Worked problems in binder design: a minibinder against the DUF3343 domain-containing protein from Clostridium

The target is a DUF3343 domain-containing protein from Clostridium, with this sequence: MAYYNNDNKEYIVVFQSYNGAIYLYNKLLRERCKAEIISTPCRISAGCTQSIKFKCEYMDIVQKNLKLYNIPIKGIYEIVKSNKRFNYVKIM
The first template is a 67-residue minibinder, with this sequence: DEEAIVRILREMKRRMSREDYADFIFALYQYFQRLAKESGGEKASEAEEAFNKLFFEILAAVNEEDQ

The predicted pose of the binder on its target:
């Protein structure tokens, strides 16, 4: 498939609650991860939930902390740009 | 106001160690969550939602200046 830009790939982790989101955010700050808090795209979740957007280079740190602290998530999605549109592909 | 809070938090983030700032933000979140829950009564879930949205918007704004 198209490998547009693997080093600039962006992901979002979608949380089940604000508490999970802030908890992971705290851990990411401690580990020097650059991460953005965003509203979960409507295409992924019908509810108003929070997500954290991060670049590929932080994937291992994100997954490590999710596992270590057993943070419940709805999934991790890859953001795929195609023809001025953003699509979300669930990868976990 | 919100812009003043963002400016204060940016300064704290710059002056504090990463660990101390992270712990401060987490403690601040938990404190206000408890307040919203205890003071909201029948409207506690609405108060929590409003606070969560505002708090997370502020955090996002603080992060934007990093790059």
């Amino acid at each position: 498939m198209a490998y547009y830009n693997n080093d600039n790939k962006e992901y979002i982790v979608v949380f089940q609650s604000y508490n999970g989101a802030i908890y992971l955010y705290n851990k990411l700050l401690r580990e020097r991860c650059k991460a953005e808090i965003i509203s979960t795209p409507c295409r992924i979740s019908a509810g108003c939930t929070q997500s954290i957007k991060f670049k590929c280079e932080y994937m291992d740190i994100v997954q490590k902390n999710l596992k270590l602290y057993n943070i419940p998530i709805k999934g991790i999605y890859e953001i795929v740009k195609s023809n001025k549109r953003f699509n979300y592909v669930k990868i976990m | 106001d919100e812009e003043a809070i963002v400016r204060i938090l940016r300064e704290m983030k710059r002056r504090m160690s990463r660990e101390d700032y992270a712990d401060f933000i987490f403690a601040l979140y938990q404190y206000f969550q408890r307040l919203a829950k205890e003071s909201g009564g029948e409207k506690a879930s609405e108060a929590e939602e409003a606070f969560n949205k505002l708090f997370f918007e502020i955090l996002a704004a603080v992060n934007e200046e990093d790059q």
No laboratory measurements lie behind what follows; structures and binding effects alike are computational predictions.

Problem. The template is the starting design. In the mutant Y29A, a tyrosine on the binder's helix 2 becomes alanine. What happens to binding?

Solution. Y29A is predicted to bind worse, so the template stays as it is. In the template, Y29 packs against I22 on a helix of the target. The mutant's predicted pose is too uncertain to show what A29 does instead. Alanine is much smaller than tyrosine, so lost packing on I22 is the likely reason.

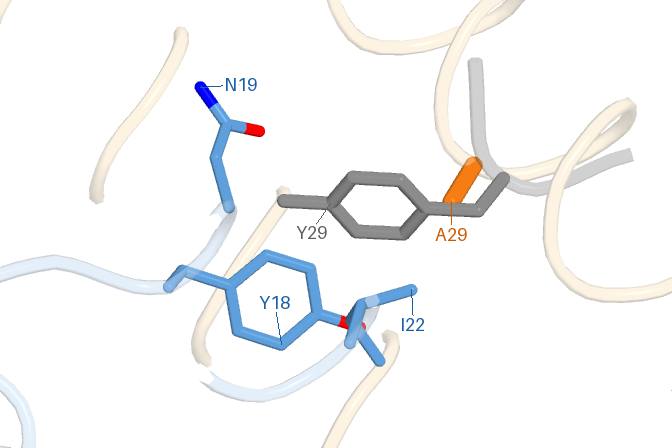
Close-up of Y29A near the target's Y18, N19 and I22, with the old side chain gray, the new one orange and the target's residues blue. Dashes in these pictures mark polar contacts in a single prediction; only those that persist from model to model count as bonds in the text.

Problem. The next mutant is E19R/Y21L/L59I. The first two edits sit on the binder's helix 2, the third on its helix 3. Does the trio help or hurt?

Solution. The mutant is predicted to bind worse, and the template is kept. Before the edits, E19 lies against the target's R30 and L59 against its I37, while Y21 has no lasting contact. Afterwards no reliable pose remains to read. E19R probably sets positive charge near positive charge at R30, but the three edits came together and none can be blamed alone.

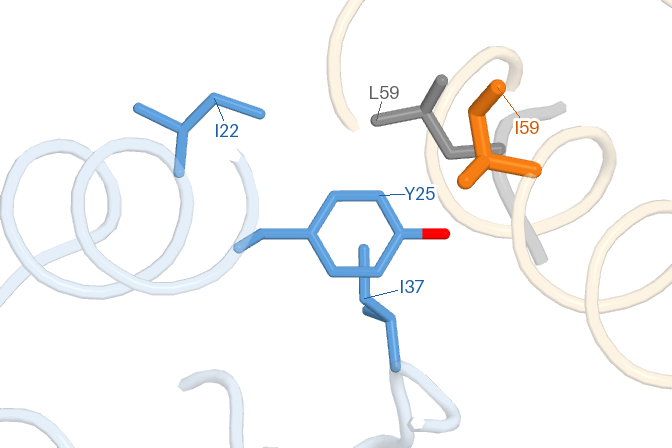
Close-up of L59I, the mutant laid onto the template's pose, with the target's I22, Y25 and I37.

Problem. F56 sits on the binder's helix 3. In the mutant F56M, methionine replaces it, one greasy side chain for another. Is the swap neutral?

Solution. It is not: F56M is predicted to bind worse, and F56 stays. The phenylalanine packs on five target residues, Y18, A21 and I22 from helices and I37 and Q50 from strands. The mutant's interface cannot be placed with confidence. Methionine is hydrophobic too, so the missing aromatic ring is the likelier cause.

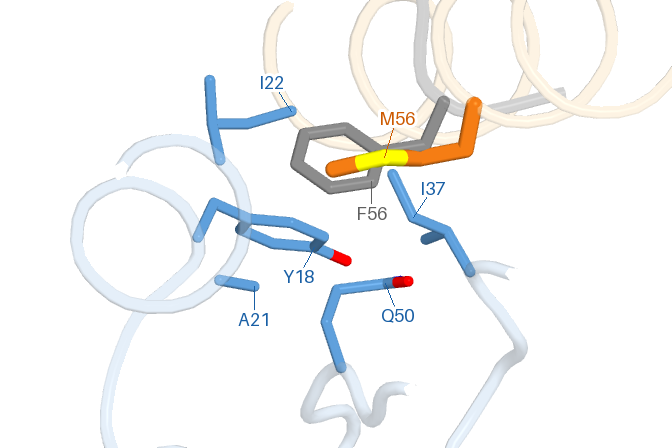
Close-up of F56M with the target's Y18, A21, I22, I37 and Q50.

Problem. The mutant A22E/Y29F/E49M has two edits on the binder's helix 2 and one, E49M, on helix 3. How does it compare with the template?

Solution. It is predicted to bind worse, and none of the edits is carried forward. In the template, A22 packs on the target's L29 and its backbone hydrogen-bonds to N26; Y29 packs on I22; E49 hydrogen-bonds to Y18. The mutant's pose is too doubtful to compare. Methionine has no polar group to match glutamate's, so losing the bond to Y18 may contribute, though the edits cannot be separated.

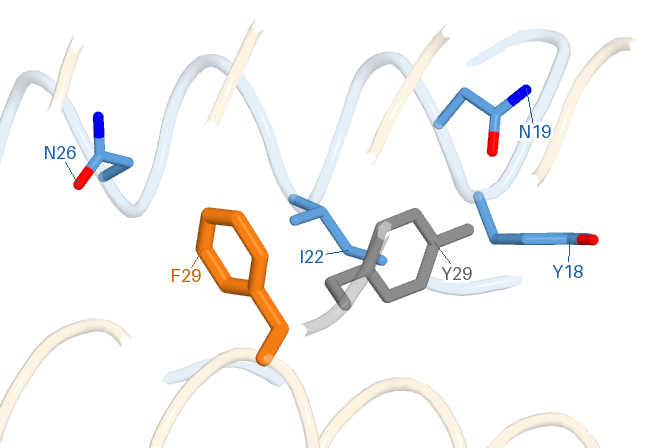
Close-up of Y29F with the target's Y18, N19, I22 and N26.

Problem. Now position 22 on helix 2 is edited alone. The mutant is A22V, a small hydrophobic residue traded for a somewhat larger one. Better or worse?

Solution. A22V is predicted to bind worse, so alanine remains. A22 meets the target's L29 and offers its backbone to N26. What V22 does is unclear, because the model settles on no dependable pose. Valine is still hydrophobic, which suggests that its extra bulk is the trouble at this close contact.

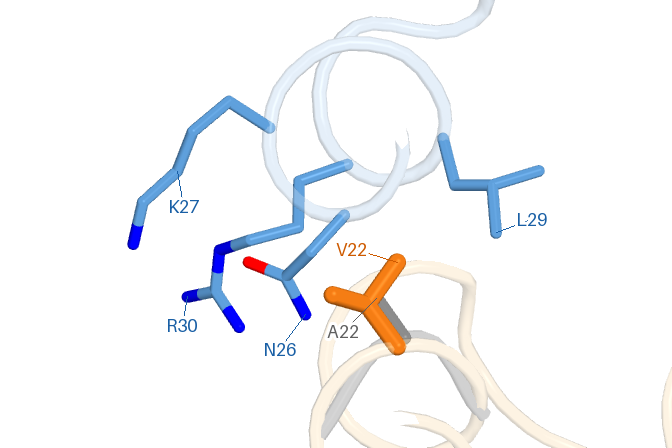
Close-up of A22V, the mutant laid onto the template's pose, with the target's N26, K27, L29 and R30.

Problem. The mutant E49W/K53F/A60W places three large aromatic side chains along the binder's helix 3. Does the added surface pay?

Solution. The mutant is predicted to bind worse, and the template is unchanged. E49 had a hydrogen bond to the target's Y18, K53 only grazed Y18, and A60 only grazed I37. No trustworthy contacts can be read for the replacements. Three bulky rings may simply crowd the interface, but which of them matters is not isolated.

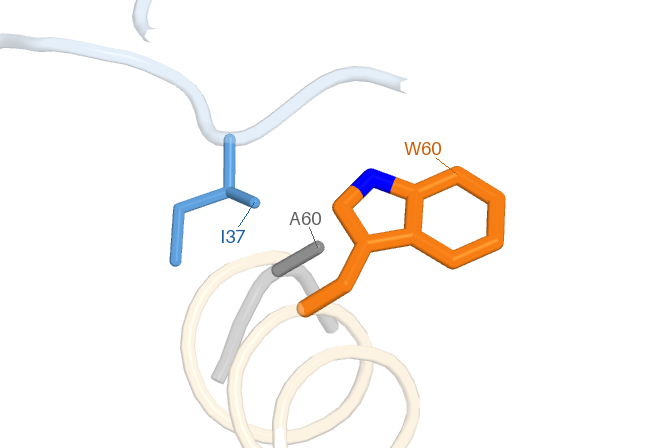
Close-up of A60W with the target's I37.

Problem. The mutant R18Y/N52M/N63I changes one residue on the binder's helix 2 and two on helix 3, each to something less polar. Where does it land?

Solution. It is predicted to bind about as well as the template, which is therefore kept. R18 packs on the target's L29 with its positive charge close to R32; Y18 packs on R32 instead. M52 keeps N52's contact with the target's Y18, and I63 now packs on E36 and I37, where N63 barely reached Y25. The binder's Y29 and Q33 also gain hydrogen bonds to N19. The extra contacts bring no predicted gain, and they do not show why.

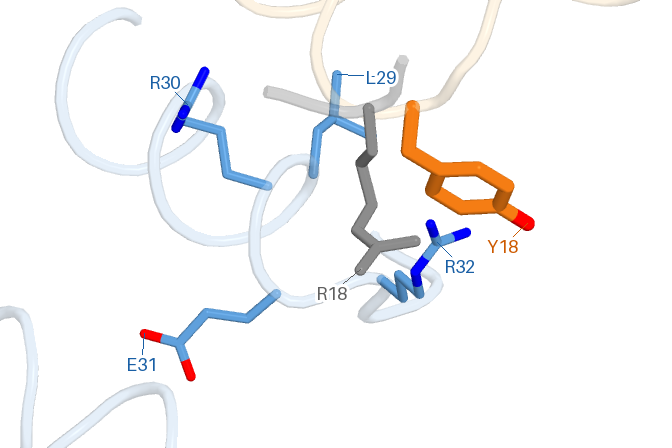
Close-up of R18Y with the target's L29, R30, E31 and R32.

Problem. D23 lies on the binder's helix 2. The mutant D23N keeps its shape almost exactly but removes its negative charge. Does the charge matter?

Solution. D23N is predicted to bind worse, and the aspartate stays. D23 forms a salt bridge with the target's R30, a helix residue. No confident arrangement is found for N23. Since the two side chains are nearly the same size, the lost charge is the probable reason.

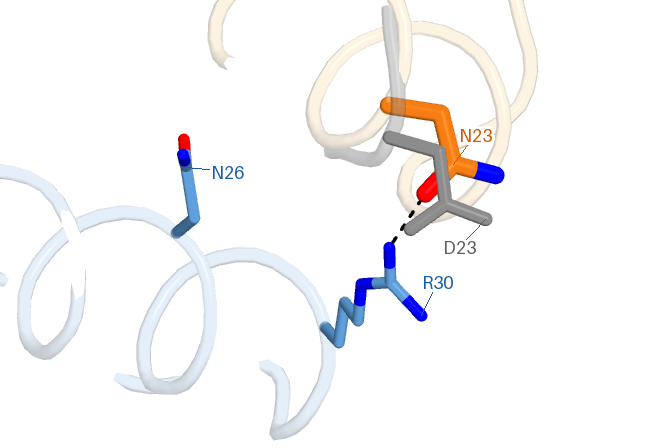
Close-up of D23N with the target's N26 and R30.

Problem. Position 18 on helix 2 is edited again, this time alone. In the mutant R18Q, a long charged side chain becomes a shorter, neutral, polar one. What follows?

Solution. R18Q is predicted to bind better and becomes the new template. Q18 still packs on the target's L29, and its side chain now hydrogen-bonds to the backbone of L29 and C33. Elsewhere, the binder's Y29 gains a hydrogen bond to N19 and N63 packs on E36. Relief from the like charge of the target's R32 probably helps.

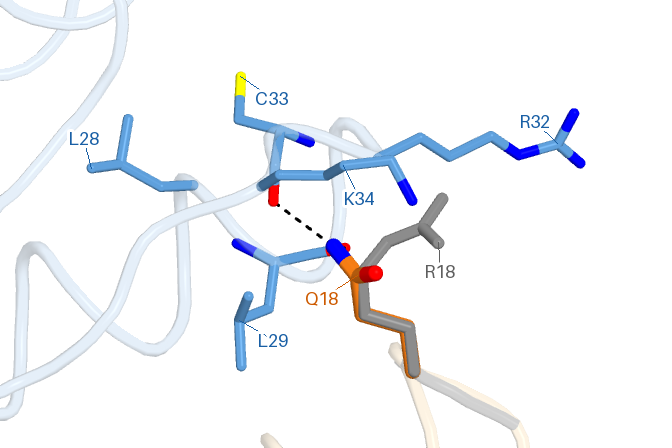
Close-up of R18Q, the old binder laid onto the new pose, with the target's L28, L29, R32, C33 and K34.

Problem. On the template carrying Q18, the next mutant is E19K/F26I/L59Y, with two edits on helix 2 and the last on helix 3. What is the effect?

Solution. The mutant is predicted to bind far worse, and the template holds. There, E19 forms a salt bridge with the target's R32, F26 packs on I22, Y23 and N26, and L59 packs on I37. No reliable contacts survive to be read in the mutant. Lysine at position 19 would likely repel R32 rather than attract it, though the share of each edit is unknown.

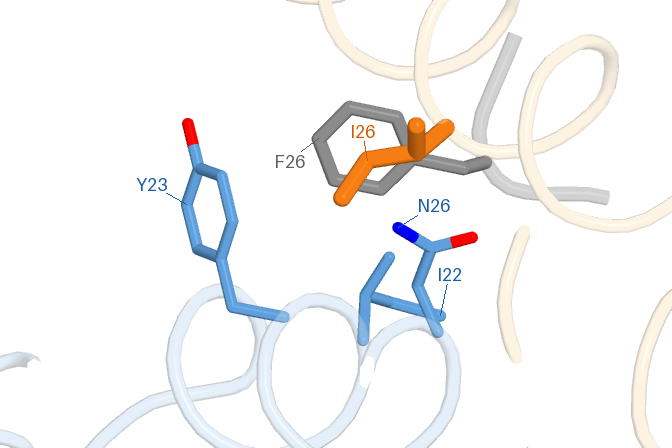
Close-up of F26I with the target's I22, Y23 and N26.

Problem. The mutant K13R/Q33R/A60Q has one edit on each of the binder's three helices, in that order. Does it improve on the template?

Solution. It is predicted to bind far better, and all three edits are carried forward. The clearest change is at position 60. A60 packs only on the target's I38, while Q60 packs on I37, I38 and Q50 and hydrogen-bonds to S39 and Q50. R13 loses K13's faint touch on Y25, and R33 just reaches N19. Around them, Y21 gains packing on L29 and Q30 a hydrogen bond to N19, while Y29 gives up its contacts with Y18 and N19. Q60's longer, polar side chain plausibly helps, but the edits were not tested apart.

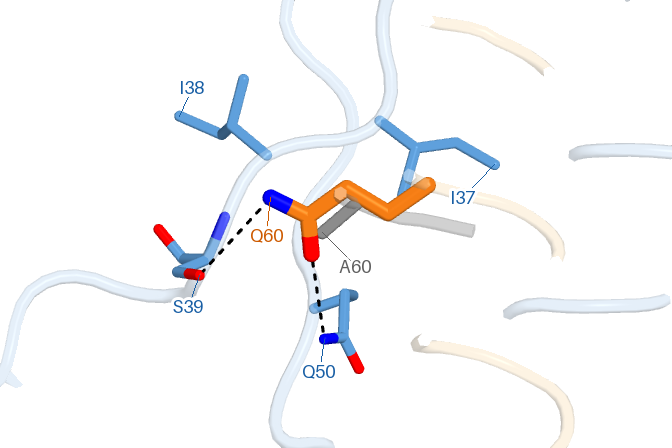
Close-up of A60Q with the target's I37, I38, S39 and Q50.

Problem. E64 lies in a loop after the binder's helix 3 and has no lasting contact with the target. The mutant E64R reverses its charge. Can such a residue matter?

Solution. It can: E64R is predicted to bind far worse, and E64 stays. R64 does not contact the target either. Nearby, the binder's N63 loses its packing on E36 and its hydrogen bond to the backbone of I37, while F56 gains packing on I37. The loss at N63 may be part of the cause, but the contacts do not fully explain so large a drop.

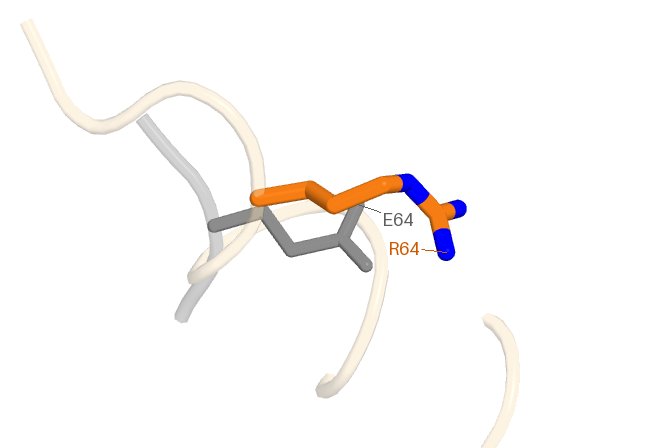
Close-up of E64R, where no target residue is close enough to be drawn.

Problem. The mutant F26Y/Y29A/K53S has two edits on helix 2 and one on helix 3. How does it fare against the template with R13, Q18, R33 and Q60?

Solution. It is predicted to bind far worse, so nothing is carried forward. In the template, F26 packs on the target's I22, Y23 and N26, Y29 on I22, and K53 on T49. The mutant's pose is too uncertain to interpret. Y29A was already predicted to be harmful alone, so lost packing there probably contributes; the other two edits remain unresolved.

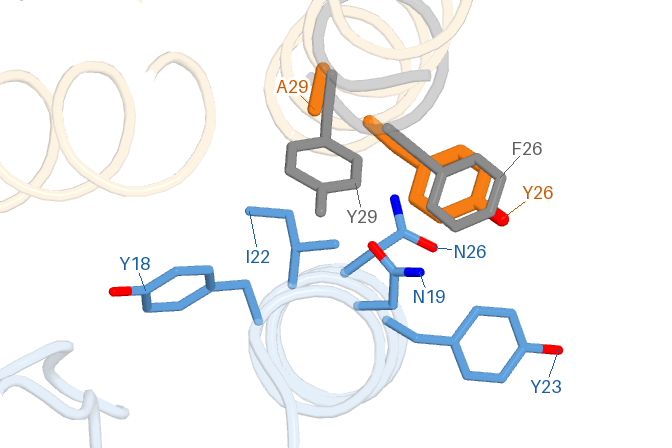
Close-up of F26Y and Y29A with the target's Y18, N19, I22, Y23 and N26.

Problem. The mutant F26M/N52D/N63Q swaps an aromatic residue on helix 2 for a flexible one and changes two polar residues on helix 3. Which way does binding move?

Solution. The mutant is predicted to bind better and becomes the new template. M26 keeps F26's packing on the target's Y23 and N26 but leaves I22. D52 holds N52's contact with Y18 and adds N19. Q63 still packs on E36 and I37 and hydrogen-bonds to the backbone of I37, though the bond to A35 goes. Y29 regains its hydrogen bond to N19 and packs on Y23, while L59 leaves I37. The added contacts around N19 and Y23 may outweigh the losses, but no single edit earns the credit.

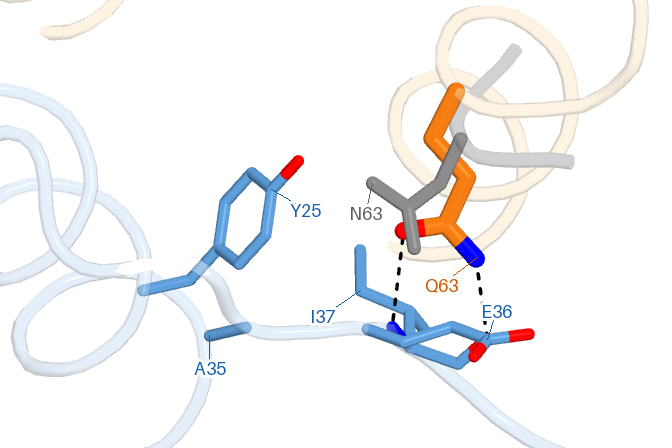
Close-up of N63Q with the target's Y25, A35, E36 and I37.

Problem. The mutant V6I/I8L/Q60V makes two conservative edits on helix 1, away from the target, and replaces Q60 on helix 3 with a hydrophobic residue. Is the template beaten?

Solution. No, the mutant is predicted to bind worse. Residues 6 and 8 have no lasting target contact before or after, and V60 packs on the target's I37 as Q60 did. L59 gains packing on I22 and I37, but Y29 loses Y23, Q30 loses its hydrogen bond to Y23, and F56 trades I52 for I38. The lost contacts around Y23 may matter, yet this mixed picture does not settle the cause.

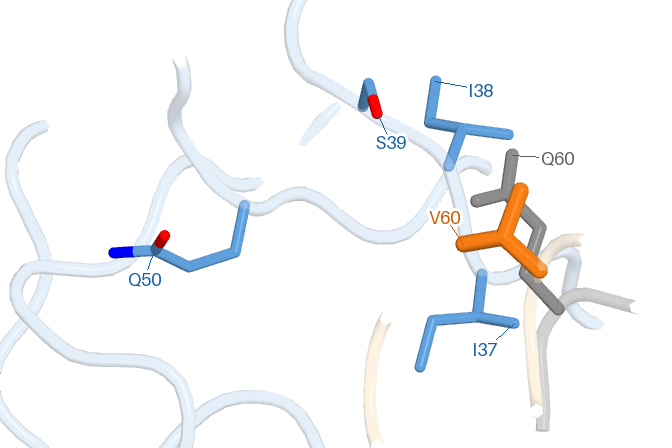
Close-up of Q60V with the target's I37, I38, S39 and Q50.

Problem. The mutant A22E/L59F/Q63R enlarges one residue on helix 2 and two on helix 3, adding a negative charge at 22 and a positive one at 63. What is the result?

Solution. It is predicted to bind far worse, and the template survives. There, A22 packs on the target's L29 and R30 with its backbone bonded to N26, L59 packs on Y25, and Q63 holds E36 and I37. No dependable pose shows what replaces these contacts. Bulk at position 22 is a likely contributor, since A22V alone was also predicted to be harmful, but the other edits may share the blame.

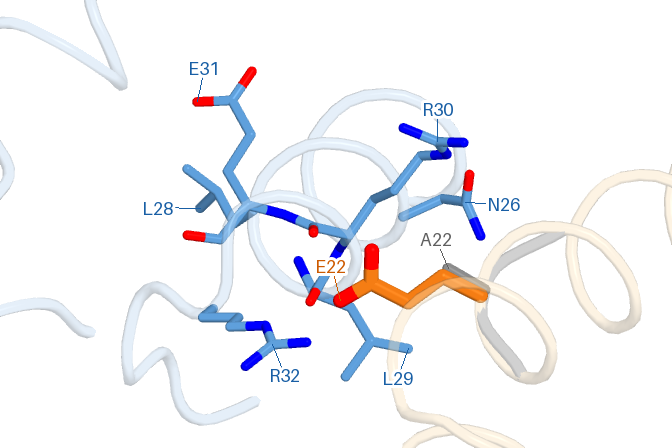
Close-up of A22E, the mutant laid onto the template's pose, with the target's N26, L28, L29, R30, E31 and R32.

The best design overall is therefore the last template, which carries K13R, R18Q, F26M, Q33R, N52D, A60Q and N63Q. It is predicted to bind far better than the starting design, and its sequence is: DEEAIVRILREMRRRMSQEDYADFIMALYQYFRRLAKESGGEKASEAEEAFDKLFFEILQAVQEEDQ

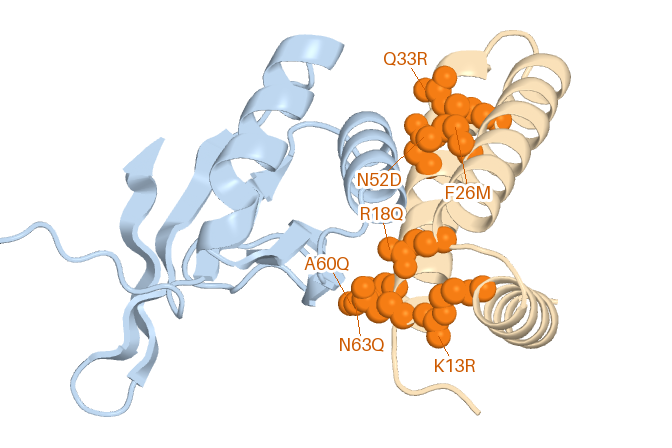
The whole final complex, with the target pale blue, the binder pale orange and the side chains that differ from the start as orange spheres.

What does this target want from a binder? The predictions favor a hydrophobic centre with polar contacts around it. At 56, keep phenylalanine, which packs across the target's Y18, A21, I22, I37, Q50 and I52. At 29, keep tyrosine, which packs on I22 and Y23 and hydrogen-bonds to N19; alanine is disfavored. At 22, keep alanine, because the larger valine is disfavored alone and glutamate appears only in losing mutants. At 23, keep aspartate, whose charge pairs with the target's R30.

Around that centre, neutral, polar glutamine is favored at 18, near the target's R32. Glutamine at 60 and 63, aspartate at 52 and methionine at 26 also belong to the best design, but each arrived with other edits, so support for them individually is weaker. L59 is best left alone for now: isoleucine, tyrosine and phenylalanine all appear in losing mutants, though never by themselves.

Avoid positive charge facing the target's R30 and R32; arginine and lysine at 19 both fall in losing mutants, again in company. Avoid crowding helix 3 with large aromatic residues. Finally, do not assume that a residue without contacts is free to change, since reversing the charge of E64 alone is predicted to be very costly.